The site on this target, an HTH gntR-type domain-containing protein from Actinomycetes, poses a problem of mixed chemistry: acidic and basic side chains lie close together among small hydrophobic patches, so a binder group that suits one residue can easily repel its neighbour.

Target sequence: MMEFDPTRPKWQQIADVIRQRIASGEYPARHLVSEVRLESEFGVARTTVRKATAELRDEGLIVTTRGMGSFVSDRNPPEGERQGAE

Starting minibinder, 74 residues: QEYNLTIEEQADIILDKMKDLQYKYLEENLGIKENEDADDEEYGGAQGFIDKTFRKLYPIRKKIIIKILKILNQ

Predicted structure:
């Protein structure tokens, strides 16, 4: 079970963990990012998970498919290559 | 985009939809609105019960859903 740093919001720390899993390939492209699974894994409310996934969606790391849920994006942009180029 | 869903991913999607629908019908039938700004503290009432059971019972519910999916896919 993850132990949260009390000086930072839990949602940021969850976003960091998911970001690392995507970068390492633990979460490959098209991997399902399930809210209920993450709530159970991290022991947090769904609003906390939704803040984390919203951040990841804004970064282009996950995409929401209507009616299906959220999935790791087909593109794993290298640091500073795409969204940060401009 | 093409998504080839495993049975475990299908179960997680069902759980996500069940929770969303449960909150929707709670509002429609009982007028109880989800507090979308609630933090991680446990809270009572219908919302607290829903959140706690989905979180705590996730492994059991997922196992049940997978078994049902296997029956339906025979």
């Amino acid at each position: 079970m993850m132990e949260f740093d009390p000086t930072r919001p839990k949602w940021q720390q969850i976003a960091d963990v998911i970001r690392q899993r995507i970068a390492s390939g633990e979460y490959p492209a098209r991997h399902l990012v399930s809210e209920v699974r993450l709530e159970s894994e991290f022991g947090v409310a769904r609003t906390t998970v939704r803040k984390a996934t919203a951040e990841l969606r804004d970064e282009g790391l996950i995409v929401t498919t209507r009616g299906m849920g959220s999935f790791v994006s087909d593109r794993n942009p290298p640091e500073g290559e795409r969204q940060g180029a401009e | 985009q093409e998504y080839n869903l495993t049975i475990e991913e299908q179960a997680d999607i069902i759980l996500d939809k069940m929770k969303d629908l449960q909150y929707k019908y709670l509002e429609e039938n009982l007028g109880i609105k989800e507090n979308e700004d609630a933090d991680d503290e446990e809270y009572g009432g219908a919302q607290g019960f829903i959140d706690k059971t989905f979180r705590k019972l996730y492994p059991i519910r997922k196992k049940i859903i997978i078994k049902i999916l296997k029956i339906l896919n025979q």

Nothing here has been measured; structures and binding outcomes alike are computed.

At the start, the binder's first helix runs past target Leu32, Val36 and Arg46. The following loop reaches target Lys10 and Thr48, and the second helix faces target Val36 through Gly43. Each trial modifies the best design so far and is compared with it.

## Trial 1: positions 13 and 37

With p.Ile13Thr + p.Asp37Glu, the modelled complex seems more tightly bound. Binder Thr13 only grazes target Leu32, where isoleucine packed, and binder Glu37 has no lasting partner. Any benefit may be indirect: binder Tyr3 now meets target Met68, and binder Glu9 hydrogen-bonds to the target's Leu32 backbone. Both substitutions are kept.

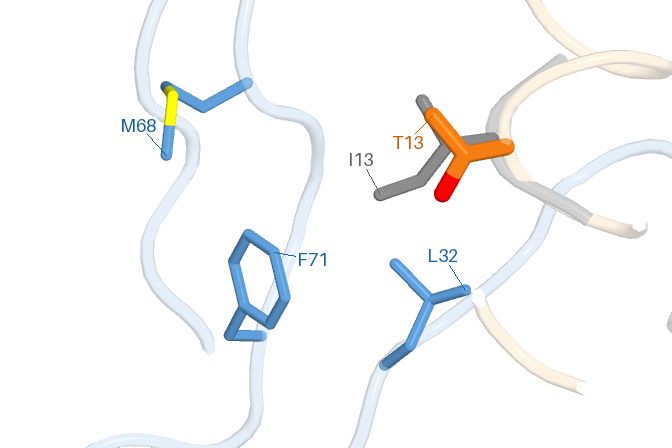
Here p.Ile13Thr appears with the old side chain gray, the new one orange, and target Leu32, Met68 and Phe71 blue. Here and below, any dashes link polar atoms that lie close in one sampled model; the description keeps to bonds found in a majority of the models.

## Trial 2: positions 19, 20 and 55

Consider p.Lys19Glu + p.Asp20Lys + p.Arg55Tyr, which is predicted to hurt binding badly. Binder Glu19 pairs with target Arg46 but faces target Glu35 and Glu39, while binder Lys20 forfeits salt bridges to target Arg46 and Arg50. Binder Tyr55 packs much as arginine did, so the charge reversals are the likelier cause.

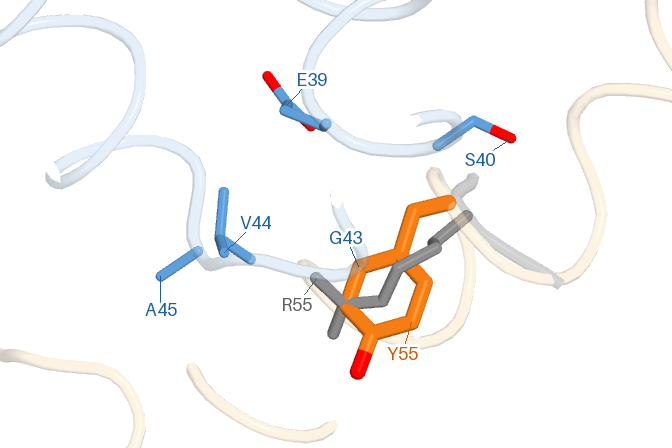
The p.Arg55Tyr substitution is shown beside target Glu39, Ser40, Gly43 and Val44.

## Trial 3: positions 3 and 9

After p.Tyr3Met + p.Glu9Lys, the binder is expected to bind more loosely. Methionine loses the ring's packing against target Arg30, Met68 and Phe71, and lysine loses the hydrogen bond to the target's Leu32 backbone. Either could matter.

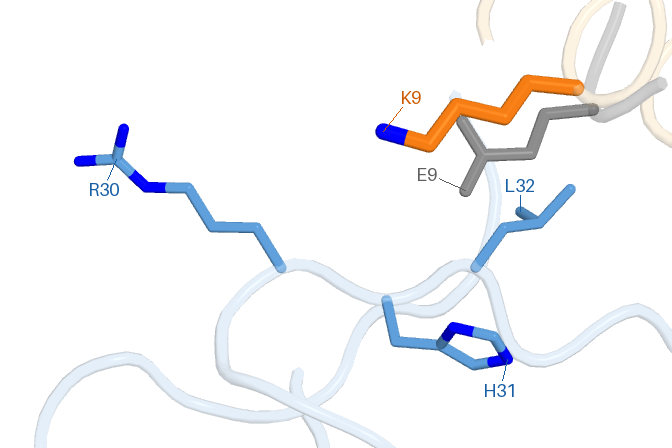
Target Arg30, His31 and Leu32 are drawn with p.Glu9Lys.

## Trial 4: positions 20 and 55

All told, the p.Asp20Pro + p.Arg55Gln variant is predicted to bind more weakly. Glutamine preserves arginine's contacts, which points toward the proline: it removes the salt bridges to target Arg46 and Arg50 and may distort the binder's first helix.

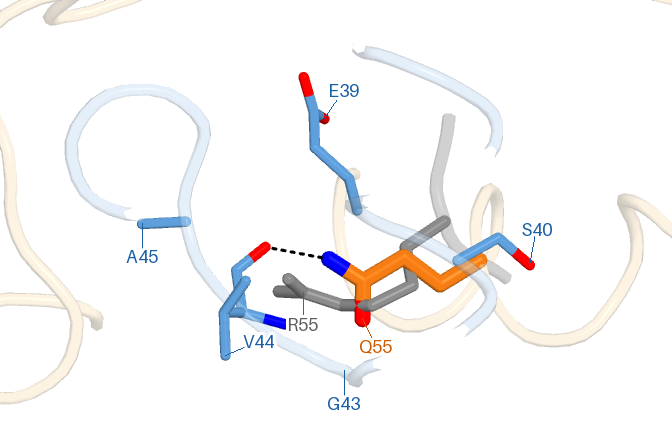
This view shows p.Arg55Gln with target Glu39, Ser40, Gly43 and Val44.

## Trial 5: position 39

The p.Asp39Asn form grips the target about as tightly in the prediction. Binder Asp39 only brushes target Ala45 here, so the neutral amide apparently has little to lose. It is not kept.

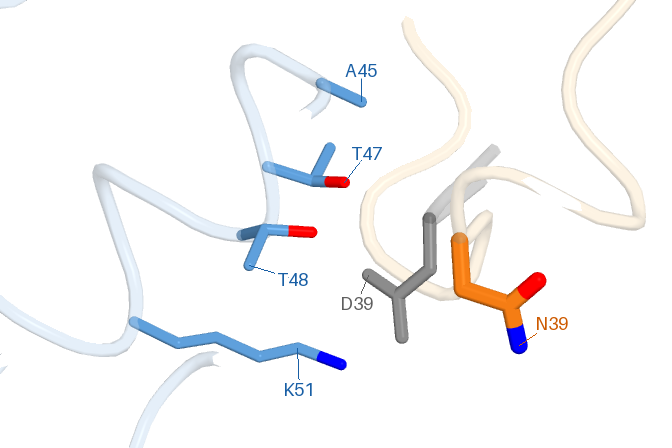
Target Ala45, Thr47, Thr48 and Lys51 accompany p.Asp39Asn.

## Trial 6: positions 1, 2 and 55

With p.Gln1Asn + p.Glu2Lys + p.Arg55Ile, the computed complex seems more tightly bound. Binder Asn1 stays free and binder Lys2 skims target Met68. Isoleucine still lies against target Glu39, Ser40 and Gly43, but gives up a hydrogen bond to the target's Val44 backbone. These contacts do not explain the gain. All three substitutions carry forward.

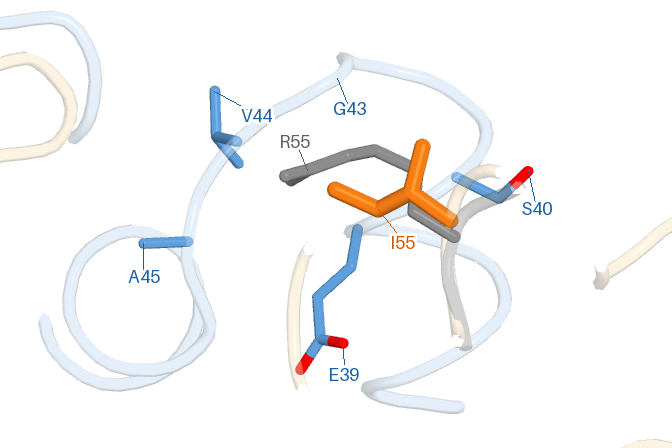
The p.Arg55Ile substitution appears beside target Glu39, Ser40, Gly43 and Val44.

## Trial 7: positions 7, 12 and 37

Take p.Ile7Leu + p.Asp12Phe + p.Glu37Asp, which sharply reduces predicted binding. Contacts at binder positions 7 and 37 are unchanged. Phenylalanine reaches target Val36, but replaces an acid beside target Arg37 with a bulky ring. That may unsettle the fit, since binder Ile55 leaves target Glu39 and Ser40.

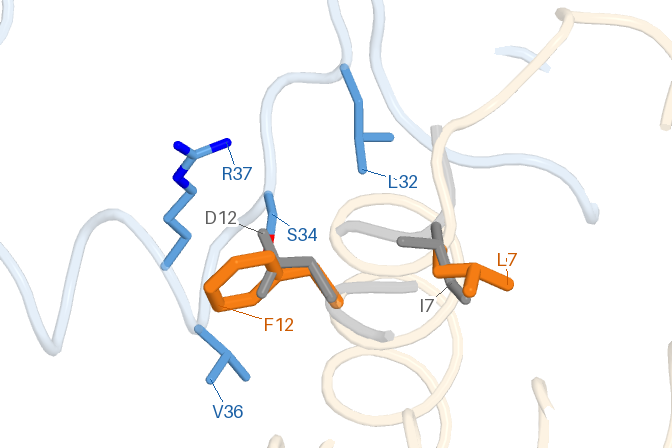
Both p.Asp12Phe and p.Ile7Leu are drawn with target Leu32, Ser34, Val36 and Arg37.

## Trial 8: positions 19 and 40

After p.Lys19His + p.Asp40Ala, binding is expected to be much looser. Histidine trades a salt bridge with target Glu39 for a hydrogen bond. Alanine loses the aspartate's salt bridge to target Lys10 and its hydrogen bonds to target Thr48 and the Ala45 backbone, probably the greater cost.

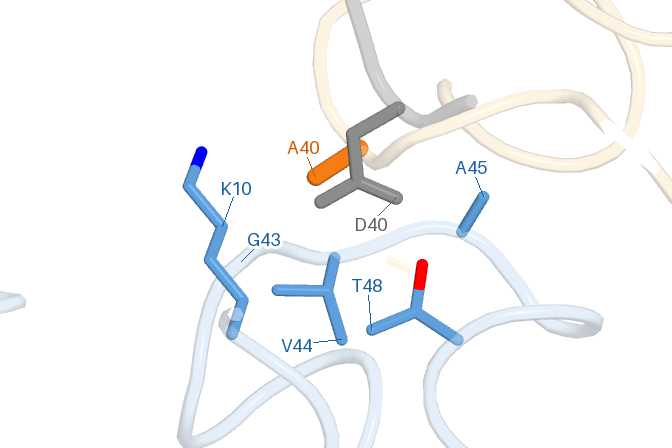
Target Lys10, Val44, Ala45 and Thr48 are shown around p.Asp40Ala.

## Trial 9: position 35

Overall, the p.Asn35Asp variant is predicted to bind about the same. Either side chain only grazes target Thr47, and the added charge finds no partner. The binder keeps Asn35.

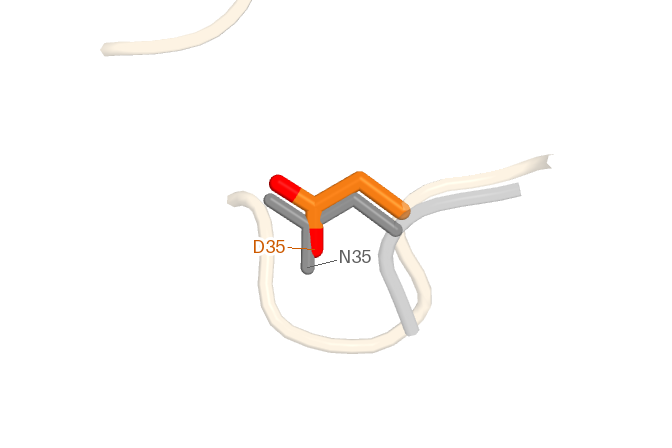
The p.Asn35Asp substitution appears with no target residue near enough to draw.

## Trial 10: position 43

The p.Tyr43Val form is modelled to grip the target more tightly. Valine rests on target Ala45 as tyrosine did, but the backbones of binder Glu37 and Ala38 now hydrogen-bond to target Lys51, and binder Glu34 meets target Thr47. The smaller side chain may let the loop settle closer. It carries forward.

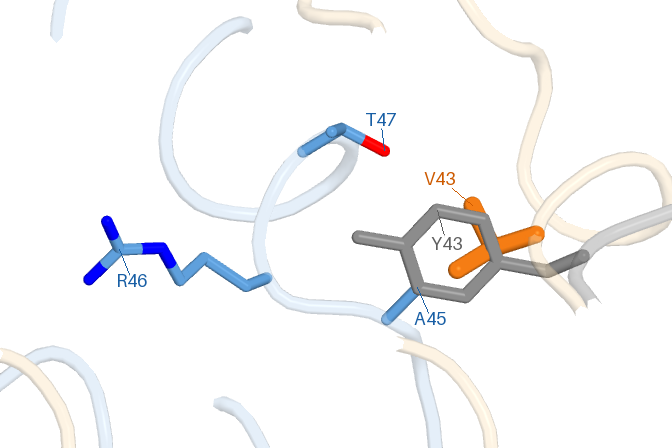
This view shows p.Tyr43Val with target Ala45, Arg46 and Thr47.

## Trial 11: positions 12 and 55

With p.Asp12Asn + p.Ile55Lys, the modelled complex seems more loosely bound. Binder Asp12 by now forms a salt bridge with target Arg37, which neutral asparagine cannot maintain. Lysine exchanges contact with target Ser40 for target Val44. The lost charge pair is a plausible cause, though it is not isolated.

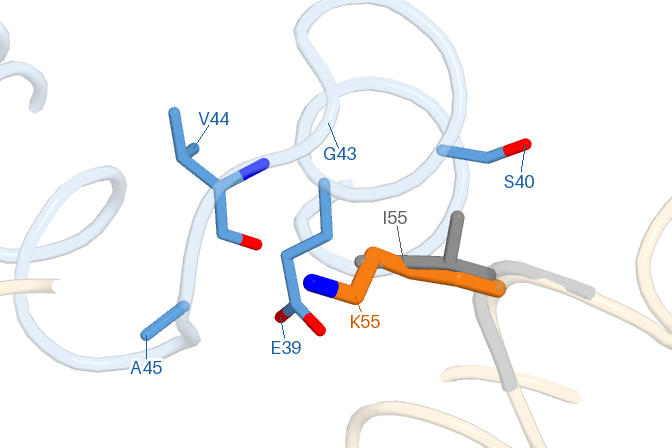
Target Glu39, Ser40, Gly43 and Val44 accompany p.Ile55Lys.

## Trial 12: positions 12 and 40

Now consider p.Asp12Met + p.Asp40Tyr, which is predicted to hurt binding severely. Methionine reaches target Leu32 but sacrifices the salt bridge to target Arg37. Tyrosine merely brushes target Ala45, abandoning target Lys10 and Thr48. Bulk seems a poor replacement for these carboxylates.

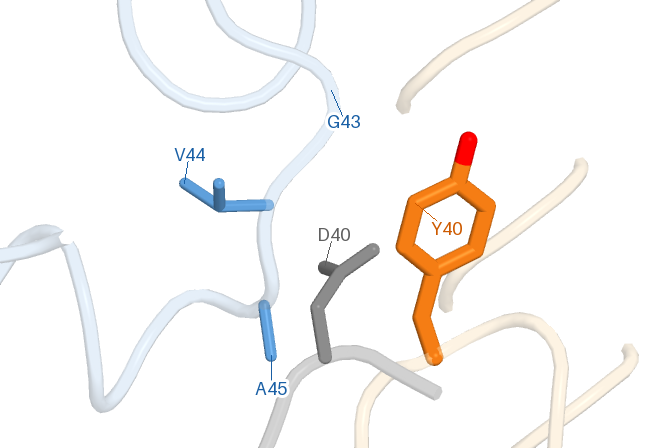
With the old binder laid onto the new pose, p.Asp40Tyr appears beside target Gly43, Val44 and Ala45.

## Trial 13: positions 9, 19 and 40

After p.Glu9Ile + p.Lys19Arg + p.Asp40Met, the binder is expected to hold far more loosely. Isoleucine drops the hydrogen bond to the target's Leu32 backbone. Arginine still pairs with target Glu39 but approaches the like charge of target Arg46. Methionine holds target Ala45 and Thr48 through its backbone, without the salt bridge to target Lys10. Each may contribute.

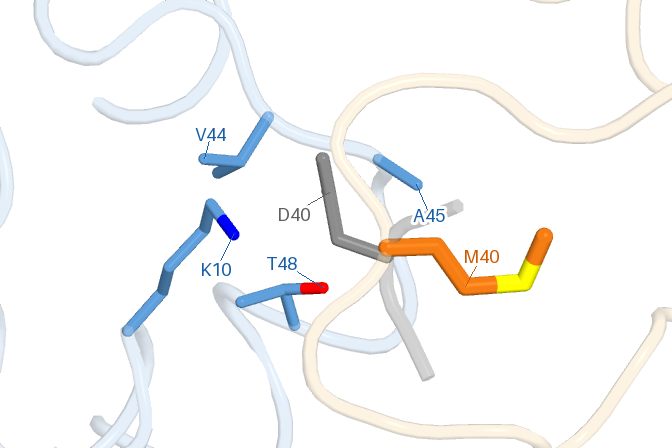
Target Lys10, Val44, Ala45 and Thr48 are drawn with p.Asp40Met.

## Trial 14: positions 3, 34 and 58

All told, the p.Tyr3Ala + p.Glu34Gln + p.Tyr58Leu variant has much weaker computed binding. Alanine leaves target Phe71 and scarcely reaches target Arg30. Glutamine reduces a salt bridge with target Arg46 to a hydrogen bond. Leucine retains target Val36 but seems too short to cover target Arg37 and Ser40.

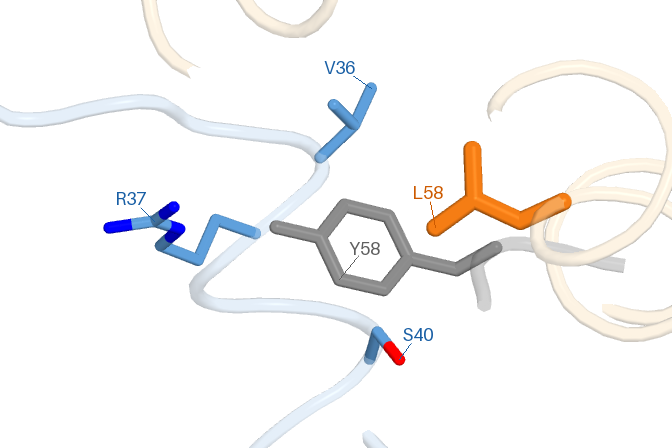
The p.Tyr58Leu substitution appears with target Val36, Arg37 and Ser40.

## Trial 15: position 23

The p.Tyr23His form is predicted to grip less tightly. Both rings lie against target Arg46, although binder Glu34 loses touch with target Thr47. Tyrosine's larger, more electron-rich ring may suit arginine better, but the contacts do not settle this.

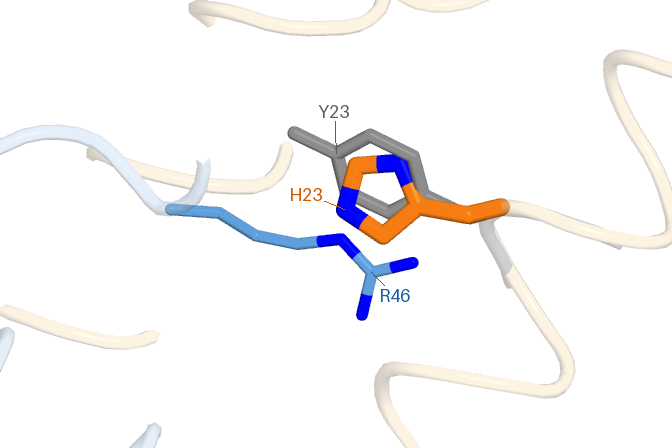
Target Arg46 is shown beside p.Tyr23His.

## Trial 16: positions 20 and 39

With p.Asp20Trp + p.Asp39Tyr, the computed complex seems more loosely bound. Tyrosine gains packing against target Trp11, Thr47 and Lys51. However, salt bridges to target Arg46, Arg50 and Lys51 disappear, as does the one from binder Asp40 to target Lys10. The new packing apparently cannot repay that loss.

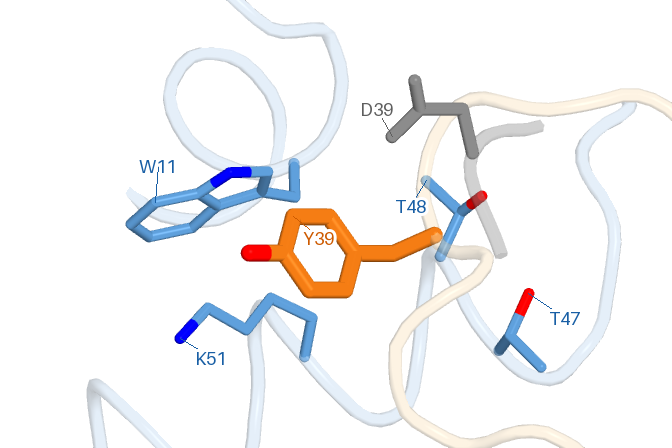
This view shows p.Asp39Tyr with target Trp11, Thr47, Thr48 and Lys51.

## Trial 17: positions 3, 16 and 58

Take p.Tyr3Met + p.Asp16Pro + p.Tyr58Leu, which greatly weakens predicted binding. Replacing the tyrosines again removes most of their packing. Proline loses the aspartate's hydrogen bonds to target Ser34 and the backbone of target Glu35 and Val36. It gains a backbone hydrogen bond to target Arg46, but may strain the binder's helix.

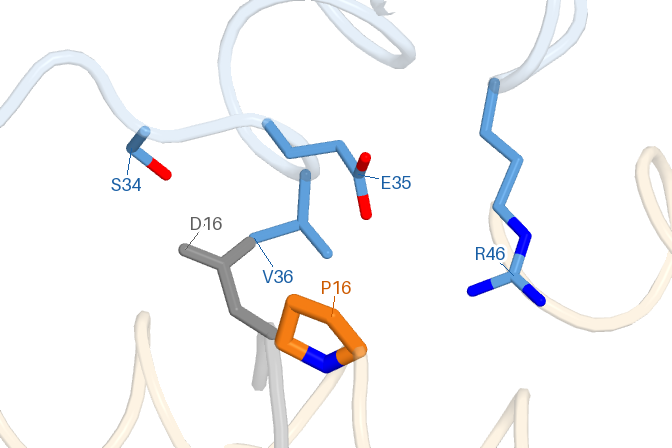
Target Ser34, Glu35, Val36 and Arg46 accompany p.Asp16Pro.

## The resulting design

The best design overall comes from trial 10 and is predicted to bind far better than the start. It carries p.Gln1Asn + p.Glu2Lys + p.Ile13Thr + p.Asp37Glu + p.Tyr43Val + p.Arg55Ile.

Final sequence: NKYNLTIEEQADTILDKMKDLQYKYLEENLGIKENEEADDEEVGGAQGFIDKTFIKLYPIRKKIIIKILKILNQ

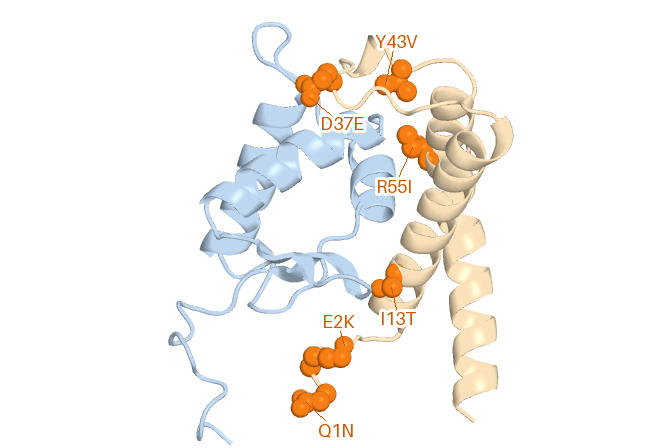
The final complex shows the target in pale blue and the binder in pale orange, with side chains that differ from the start as orange spheres.

The predictions favor acids placed against the target's basic residues: binder Asp12 at target Arg37, binder Asp20 at target Arg46 and Arg50, binder Glu34 at target Arg46, and binder Asp40 at target Lys10. Every variant lacking Asp40 fares far worse. They also favor binder Lys19 opposite target Glu39, and binder Glu9 and Asp16 as hydrogen-bond partners for the target's backbone.

For packing, they favor tyrosines at binder positions 3, 23 and 58, against target Phe71, Arg46 and Val36 respectively, with compact branched side chains at binder positions 43 and 55. Of these preferences, only Tyr23 and Val43 rest on single substitutions; the others are inferred from combinations. The predictions discourage prolines in the first helix, charge reversals at the interface, shrinking those three tyrosines, and trading a well-paired carboxylate for hydrophobic bulk.